# Substitutions in a minibinder against a Gemmataceae SMI1/KNR4 family protein

A loop tryptophan was the landmark of the binding site on this target, an SMI1/KNR4 family protein from Gemmataceae. The starting design, an 87-residue minibinder, met it with its first and second helices. All structures and binding effects described here were computed, not measured.

Target sequence: MGAEIWDVNRFGPLTEDRLVAFESELGASFPDEYRAFLLQHNGGVPNRGTFNIPGEDGGERPFHCFFALHDAPWNDSTPEGSQGFPLQAALADFRADGGPAEVLPVGKDWSGSYVCVGLAGNDRGQVLYYDHGTEQLVRLADSLAAFVAGLREP

Starting binder: SEYERIEEFFFPYLRWFLKFYAKDGKKYSPRERRKILDEVADNLYYQVYLIAKYDLGIDDEEFIKDIQAEFRDILLDAIREYLEEAR

Each step altered the parent sequence, meaning the best binder up to that point, and was judged against it.

## Step 1: L50→N

Binder L50, in helix 2, rested against target W6, D7 and V45. The L50→N mutant looked like a step backward in predicted binding and was dropped. It could not be placed reliably on the target. Asparagine is polar and a poorer helix former than leucine, and either property may have hurt.

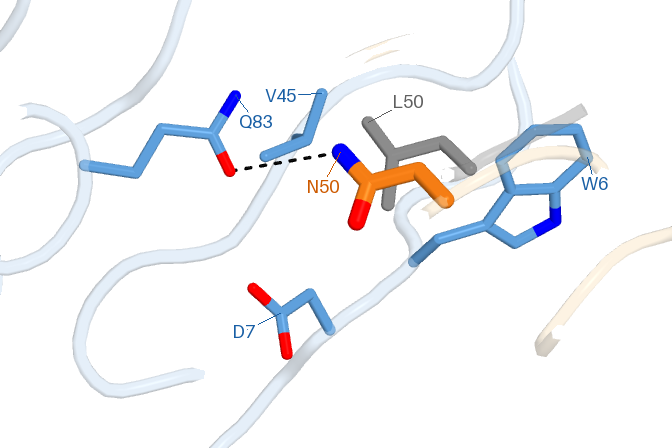
L50→N near target W6, D7, V45 and Q83, with the old side chain gray, the new one orange and target residues blue. These views use one predicted model apiece and draw its polar contacts as dashes; only those that persist from model to model count as bonds in the text.

## Step 2: N43→A

Binder N43, in helix 2, hydrogen-bonded to target H64 and lay against both H64 and W110. N43→A seemed to enhance predicted affinity and entered the parent sequence. Alanine still touched both rings without the hydrogen bond, and binder D42 gained a bond to target S82. A small, helix-favoring side chain probably suited this spot better than an amide.

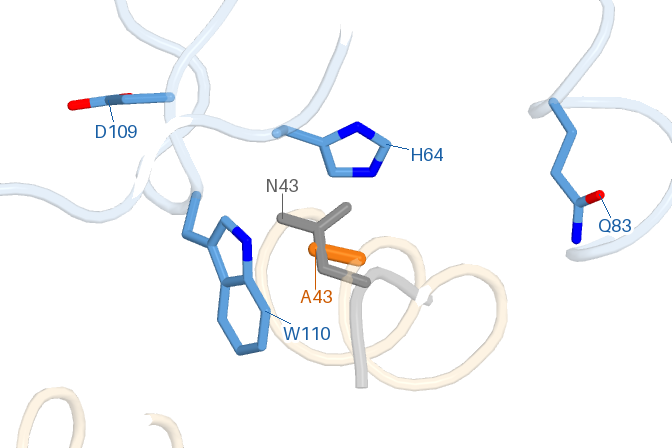
N43→A with target H64, Q83, D109 and W110.

## Step 3: L50→G

This substitution removed the binder side chain that met target W6, D7 and V45. L50→G pushed predicted binding sharply downward and was discarded. No dependable bound structure emerged. Glycine offers no nonpolar side chain and loosens helices, which could explain the large loss.

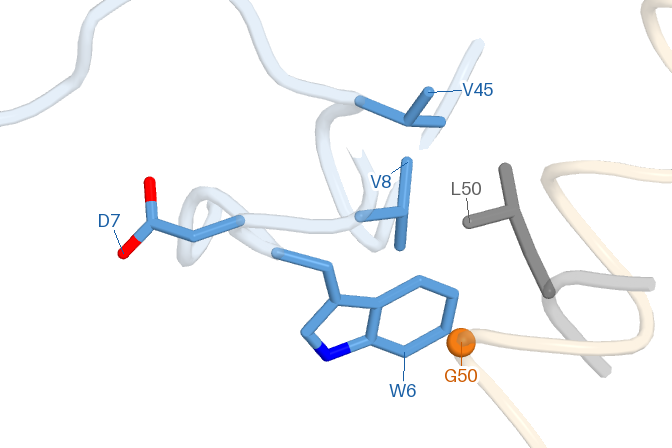
L50→G with target W6, D7, V8 and V45.

## Step 4: I51→L and Q68→M

Binder I51, in helix 2, grazed target W6, and binder Q68, in helix 3, grazed target Q83. In this model, I51→L with Q68→M appeared to leave the binder worse at binding, so the parent sequence stood. Neither new residue held a steady target contact. Binder Y28 reached target H132, while binder K27 lost a salt bridge to target E56. Neither substitution could be blamed individually.

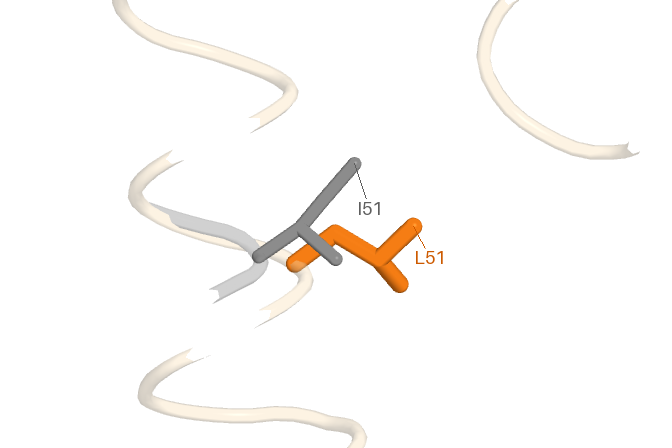
I51→L, with no target residue near enough to draw.

## Step 5: Y13→F and D42→S

Binder Y13, in helix 1, lay against target P62, W110 and P154, and binder D42, in helix 2, hydrogen-bonded to target S82. The Y13→F, D42→S mutant looked like a setback in modelled binding and was not kept.

F13 retained its neighbors and added target G49 and T50, S42 bonded to target Q83, and binder Y46 bonded to target R10. However, binder K27 lost target E56, and binder Y28 lost target D131 and G133. Those losses may have outweighed the gains.

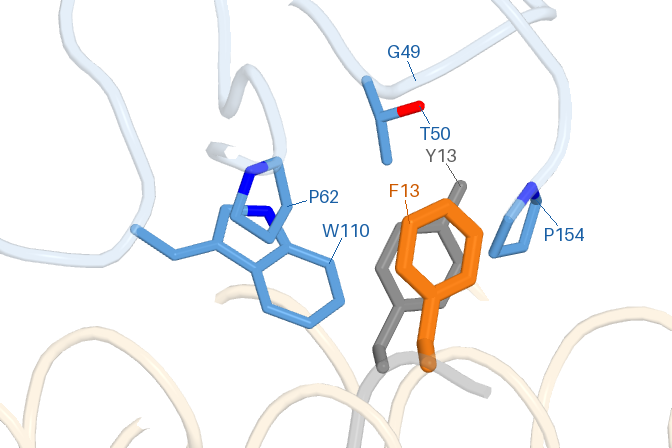
Y13→F with target G49, T50, P62, W110 and P154.

## Step 6: Y49→F

Binder Y49, in helix 2, only brushed target D7. Y49→F seemed to leave predicted affinity intact, and tyrosine stayed. Phenylalanine made the same faint contact, suggesting that the hydroxyl contributed little.

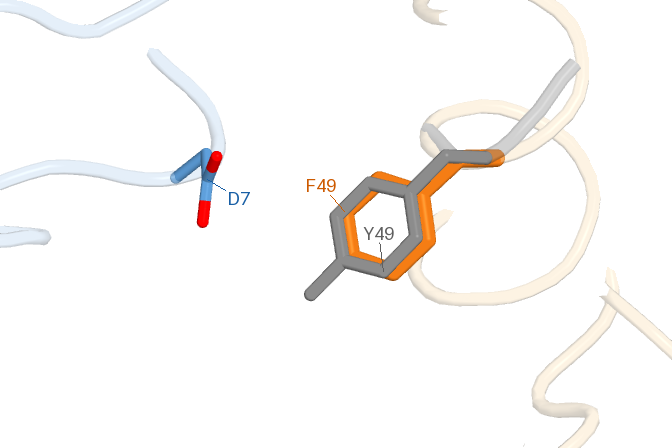
Y49→F beside target D7.

## Step 7: K27→Y and Y45→F

Binder K27, in helix 1, formed a salt bridge with target E56. Binder Y45, in helix 2, leaned on target P79 and E80 and hydrogen-bonded to the latter. Together, K27→Y and Y45→F pushed computed binding downward and were dropped.

Y27 found no lasting partner, and F45 kept only target P79. Binder Y13 gained a bond to the backbone of target G49, but binder F20 lost target R61, and binder Y28 lost target D131 and G133. Giving up polar contacts to the glutamates was a plausible cost, although the substitutions were not separated.

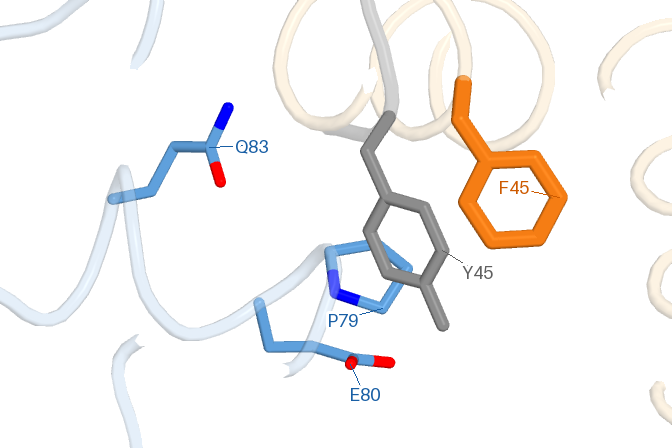
Y45→F with target P79, E80 and Q83.

## Step 8: V40→Y

Binder V40, in helix 2, sat against target W110. In this model, V40→Y appeared to leave binding no better or worse, and valine remained. Tyrosine still touched W110, with a hydrogen bond between their backbones. The binder added contacts to target D131, G133 and T134 but lost the bond from its D42 to target S82, perhaps an even trade.

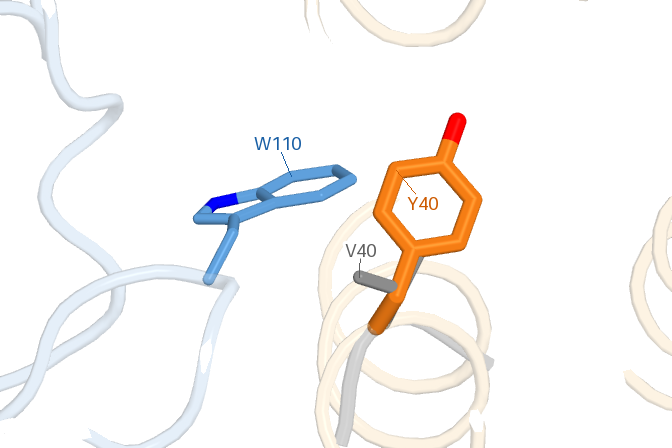
V40→Y beside target W110.

## Step 9: L50→A

The binder leucine lying on target W6, D7 and V45 was shortened to alanine. Honestly, the L50→A mutant looked like an improvement in predicted binding, and it became the parent sequence.

A50 only skimmed target W6 and V45. Binder Y46 gained target C65 and S82, and binder Q68 hydrogen-bonded to target Q83, while binder D42 lost its bond to S82. The smaller residue may have let the helix settle differently. Size alone could not explain this, given asparagine and glycine, but alanine also preserves leucine's nonpolar, helix-forming character.

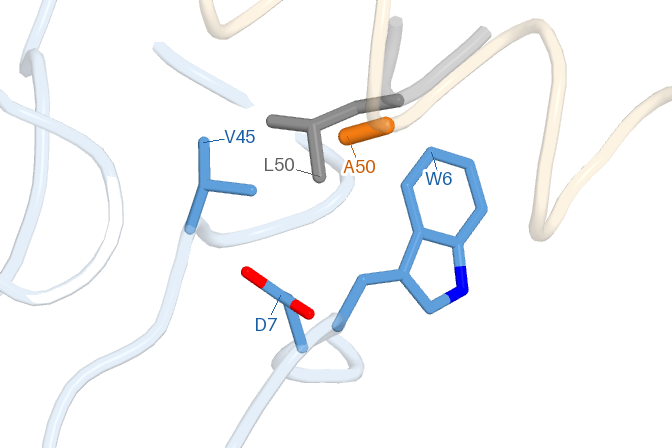
L50→A with target W6, D7 and V45.

## Step 10: W16→V and E39→N

Binder W16, in helix 1, hydrogen-bonded to the backbone of target E60 and touched target P62 and W110. Binder E39, in helix 2, had a salt bridge to target K108, a hydrogen bond to target H64, and contact with target W110, S111 and G112. W16→V with E39→N seemed to enhance computed affinity, and both were carried forward.

V16 lay along target E60, R61 and P62. N39 hydrogen-bonded to target K108 and kept S111 and G112. Binder F9 reached target W6 and binder Y13 reached target G49 and T50, though binder E32 lost target H132. Reduced bulk may have helped seat helix 1, but the credit belonged to the pair.

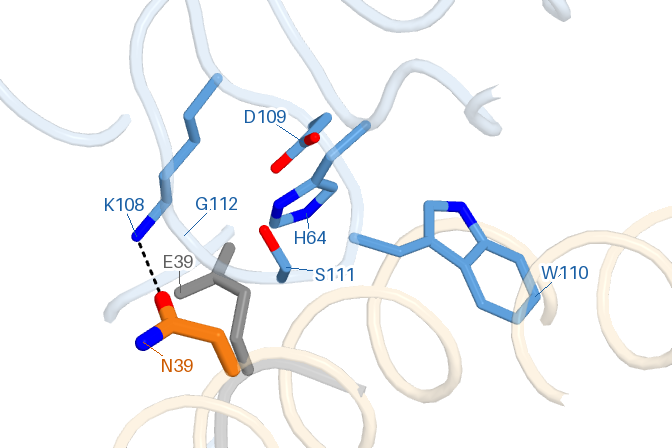
E39→N with target H64, K108, D109, W110, S111 and G112.

## Step 11: Y28→F and I36→Y

Binder loop residue Y28 hydrogen-bonded to target D131 and also touched target G133 and T134. Binder I36, in helix 2, met target S111 and H132. Y28→F with I36→Y pushed predicted binding steeply downward, and neither was kept.

F28 lost target D131, while Y36 bonded to it and to the backbone of target G133. Binder E32 lost G133, and binder N39 lost its bond to target K108. The missing hydroxyl at 28, crowding at 36, or both may have been responsible. New hydrogen bonds were no guarantee of a better design.

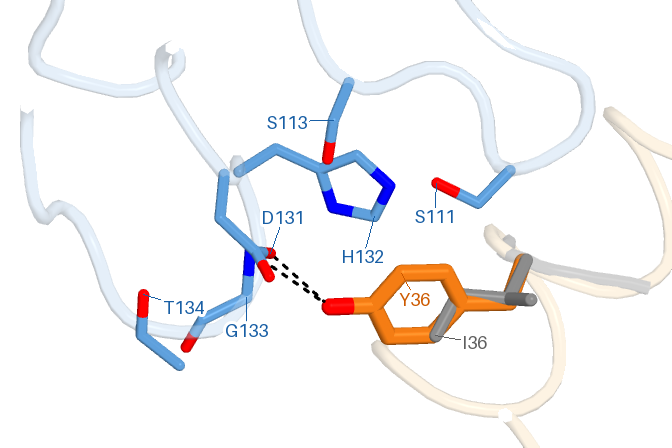
I36→Y with target S111, S113, D131, H132, G133 and T134.

## Step 12: Y49→F

Binder Y49 now rested on target R10 and Q83. In this model, Y49→F appeared to make no real difference to binding, and the parent sequence stood. Phenylalanine kept both contacts, so the ring seemed sufficient in this setting too.

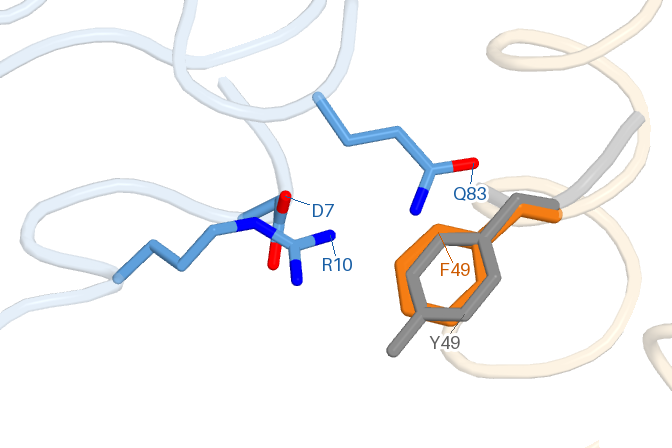
Y49→F with target D7, R10 and Q83.

## Step 13: K35→R

Binder K35, in helix 2, formed a salt bridge with target D97 and touched target H132. The K35→R mutant looked like a wash in predicted binding and was not adopted. Arginine preserved those contacts and hydrogen-bonded to target Y114. Binder E32 also bonded to H132, but binder N39 lost its bond to target K108. Either positive side chain apparently served.

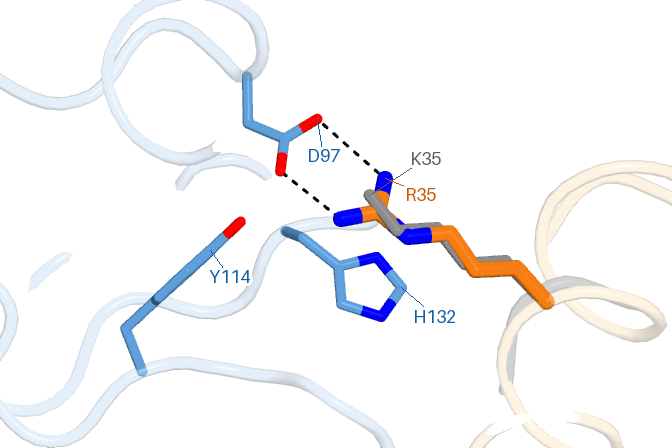
K35→R with target D97, Y114 and H132.

## Step 14: Y46→A and Y54→S

Both binder tyrosines sat in helix 2 and hydrogen-bonded to target D7. Y46 also touched target V45, H64, C65, S82 and Q83, and Y54 touched target W6. Y46→A with Y54→S seemed to diminish modelled affinity, so the tyrosines stayed.

A46 kept only target V45, while S54 touched target W6 and bonded to target N47. Other contacts shifted around target W110. Losing the bonds to D7 and the broad aromatic packing probably mattered, though each tyrosine's share remained unknown.

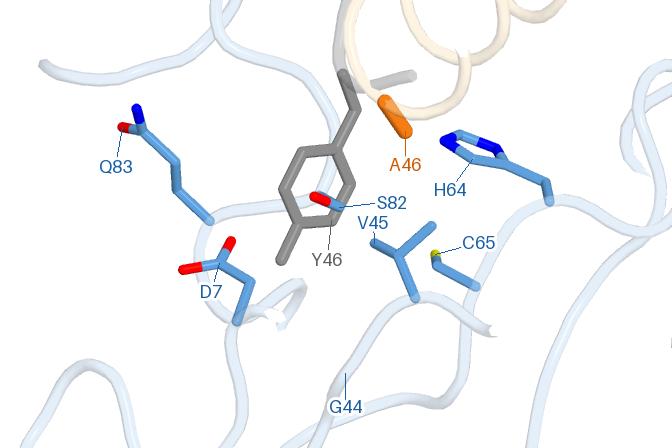
Y46→A with target D7, G44, V45, H64, C65, S82 and Q83.

## Step 15: L83→I

Binder L83, in helix 3, had no stable contact with the target. Basically, L83→I moved predicted binding nowhere, and leucine was retained. Isoleucine also stayed off the interface, a likely reason for the indifference, although binder Y46 lost contact with target H64.

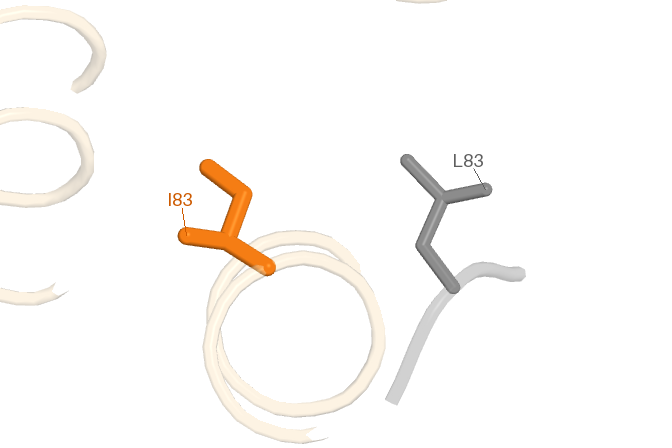
L83→I, with the old binder overlaid on the new pose and no target residue near enough to draw.

## Step 16: A43→I

Binder A43 nestled against target H64 and W110. In this model, A43→I appeared to leave the binder far worse at binding, and alanine stayed.

Isoleucine touched the same rings, but contacts around target D131, H132 and G133 were rearranged. With alanine outperforming both asparagine and isoleucine, limited room seemed the likeliest explanation, possibly alongside alanine's stronger helix preference.

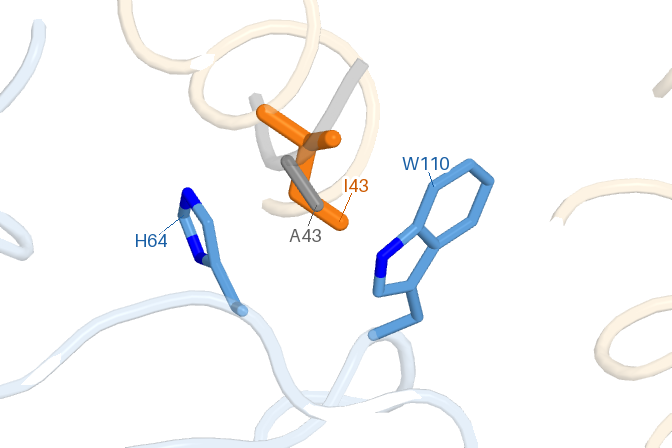
A43→I with target H64 and W110.

## Step 17: K27→R

In this parent sequence, binder K27 had no consistent target partner. The K27→R mutant looked like a wash for computed binding and was set aside. Arginine only grazed target D131 and T134, probably too lightly to matter. Binder F17 gained target P62, while binder Y46 lost target H64.

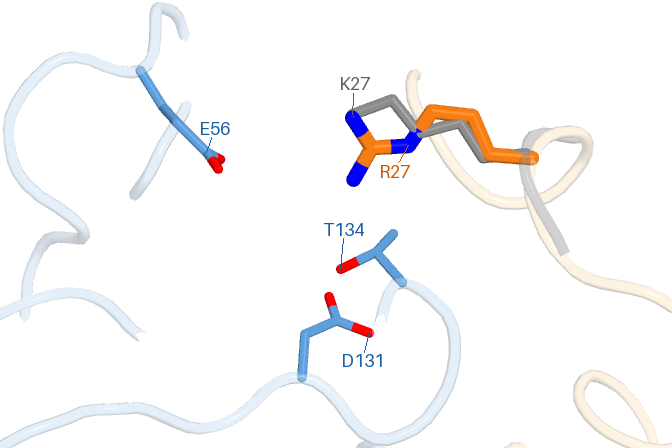
K27→R with target E56, D131 and T134.

## Step 18: F9→H and Y49→F

Binder F9, in helix 1, lay against target W6, and binder Y49 against target R10 and Q83. F9→H with Y49→F seemed to leave predicted affinity intact, and the parent sequence was kept. H9 lightly touched target W6 and N47, F49 kept its partners, and binder A50 lost target V45. Both positions appeared to tolerate a similar ring.

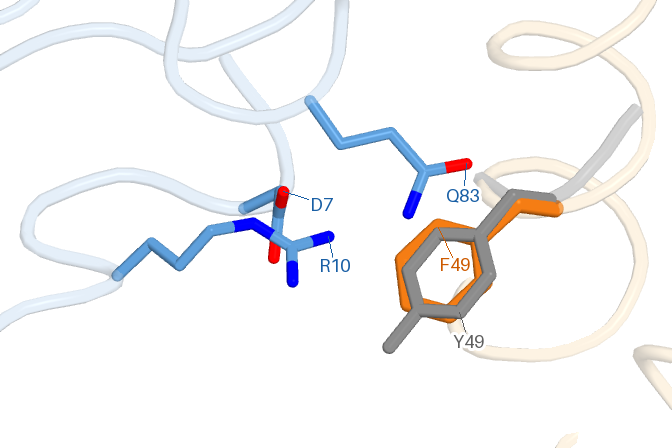
Y49→F with target D7, R10 and Q83.

## The design with W16→V, E39→N, N43→A and L50→A

The best design carried these substitutions from steps 2, 9 and 10. It was predicted to bind far better than the start, with a confidently modelled interface.

Final binder: SEYERIEEFFFPYLRVFLKFYAKDGKKYSPRERRKILDNVADALYYQVYAIAKYDLGIDDEEFIKDIQAEFRDILLDAIREYLEEAR

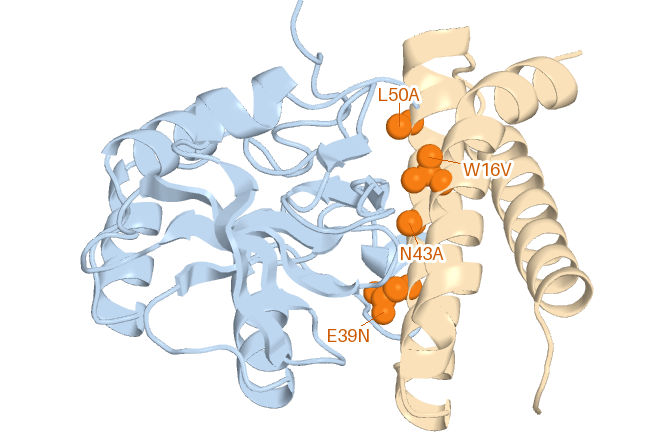
The final complex, with the target pale blue, the binder pale orange and side chains that differ from the start as orange spheres.

## What the predictions favored

Helices 1 and 2 carried most of the interface, with binder Y13, L14, F17, V40 and A43 gathered around target W110. The clearest preference was for small, helix-forming alanine at binder position 43, against target H64 and W110, and at 50, against target W6 and V45. Valine at 16 and asparagine at 39 were favored as a pair.

The predictions also favored keeping the binder's hydrogen-bonding tyrosines: Y13 by the backbone of target G49, Y28 by target D131, Y45 by target E80, and Y46 and Y54 by target D7. That evidence came entirely from paired substitutions. Binder position 35 accepted lysine or arginine opposite target D97, position 40 accepted valine or tyrosine, and position 49 needed no hydroxyl on its ring.

The choices to avoid were asparagine and especially glycine at 50, branched bulk such as isoleucine at 43, and the combination of Y28→F with I36→Y.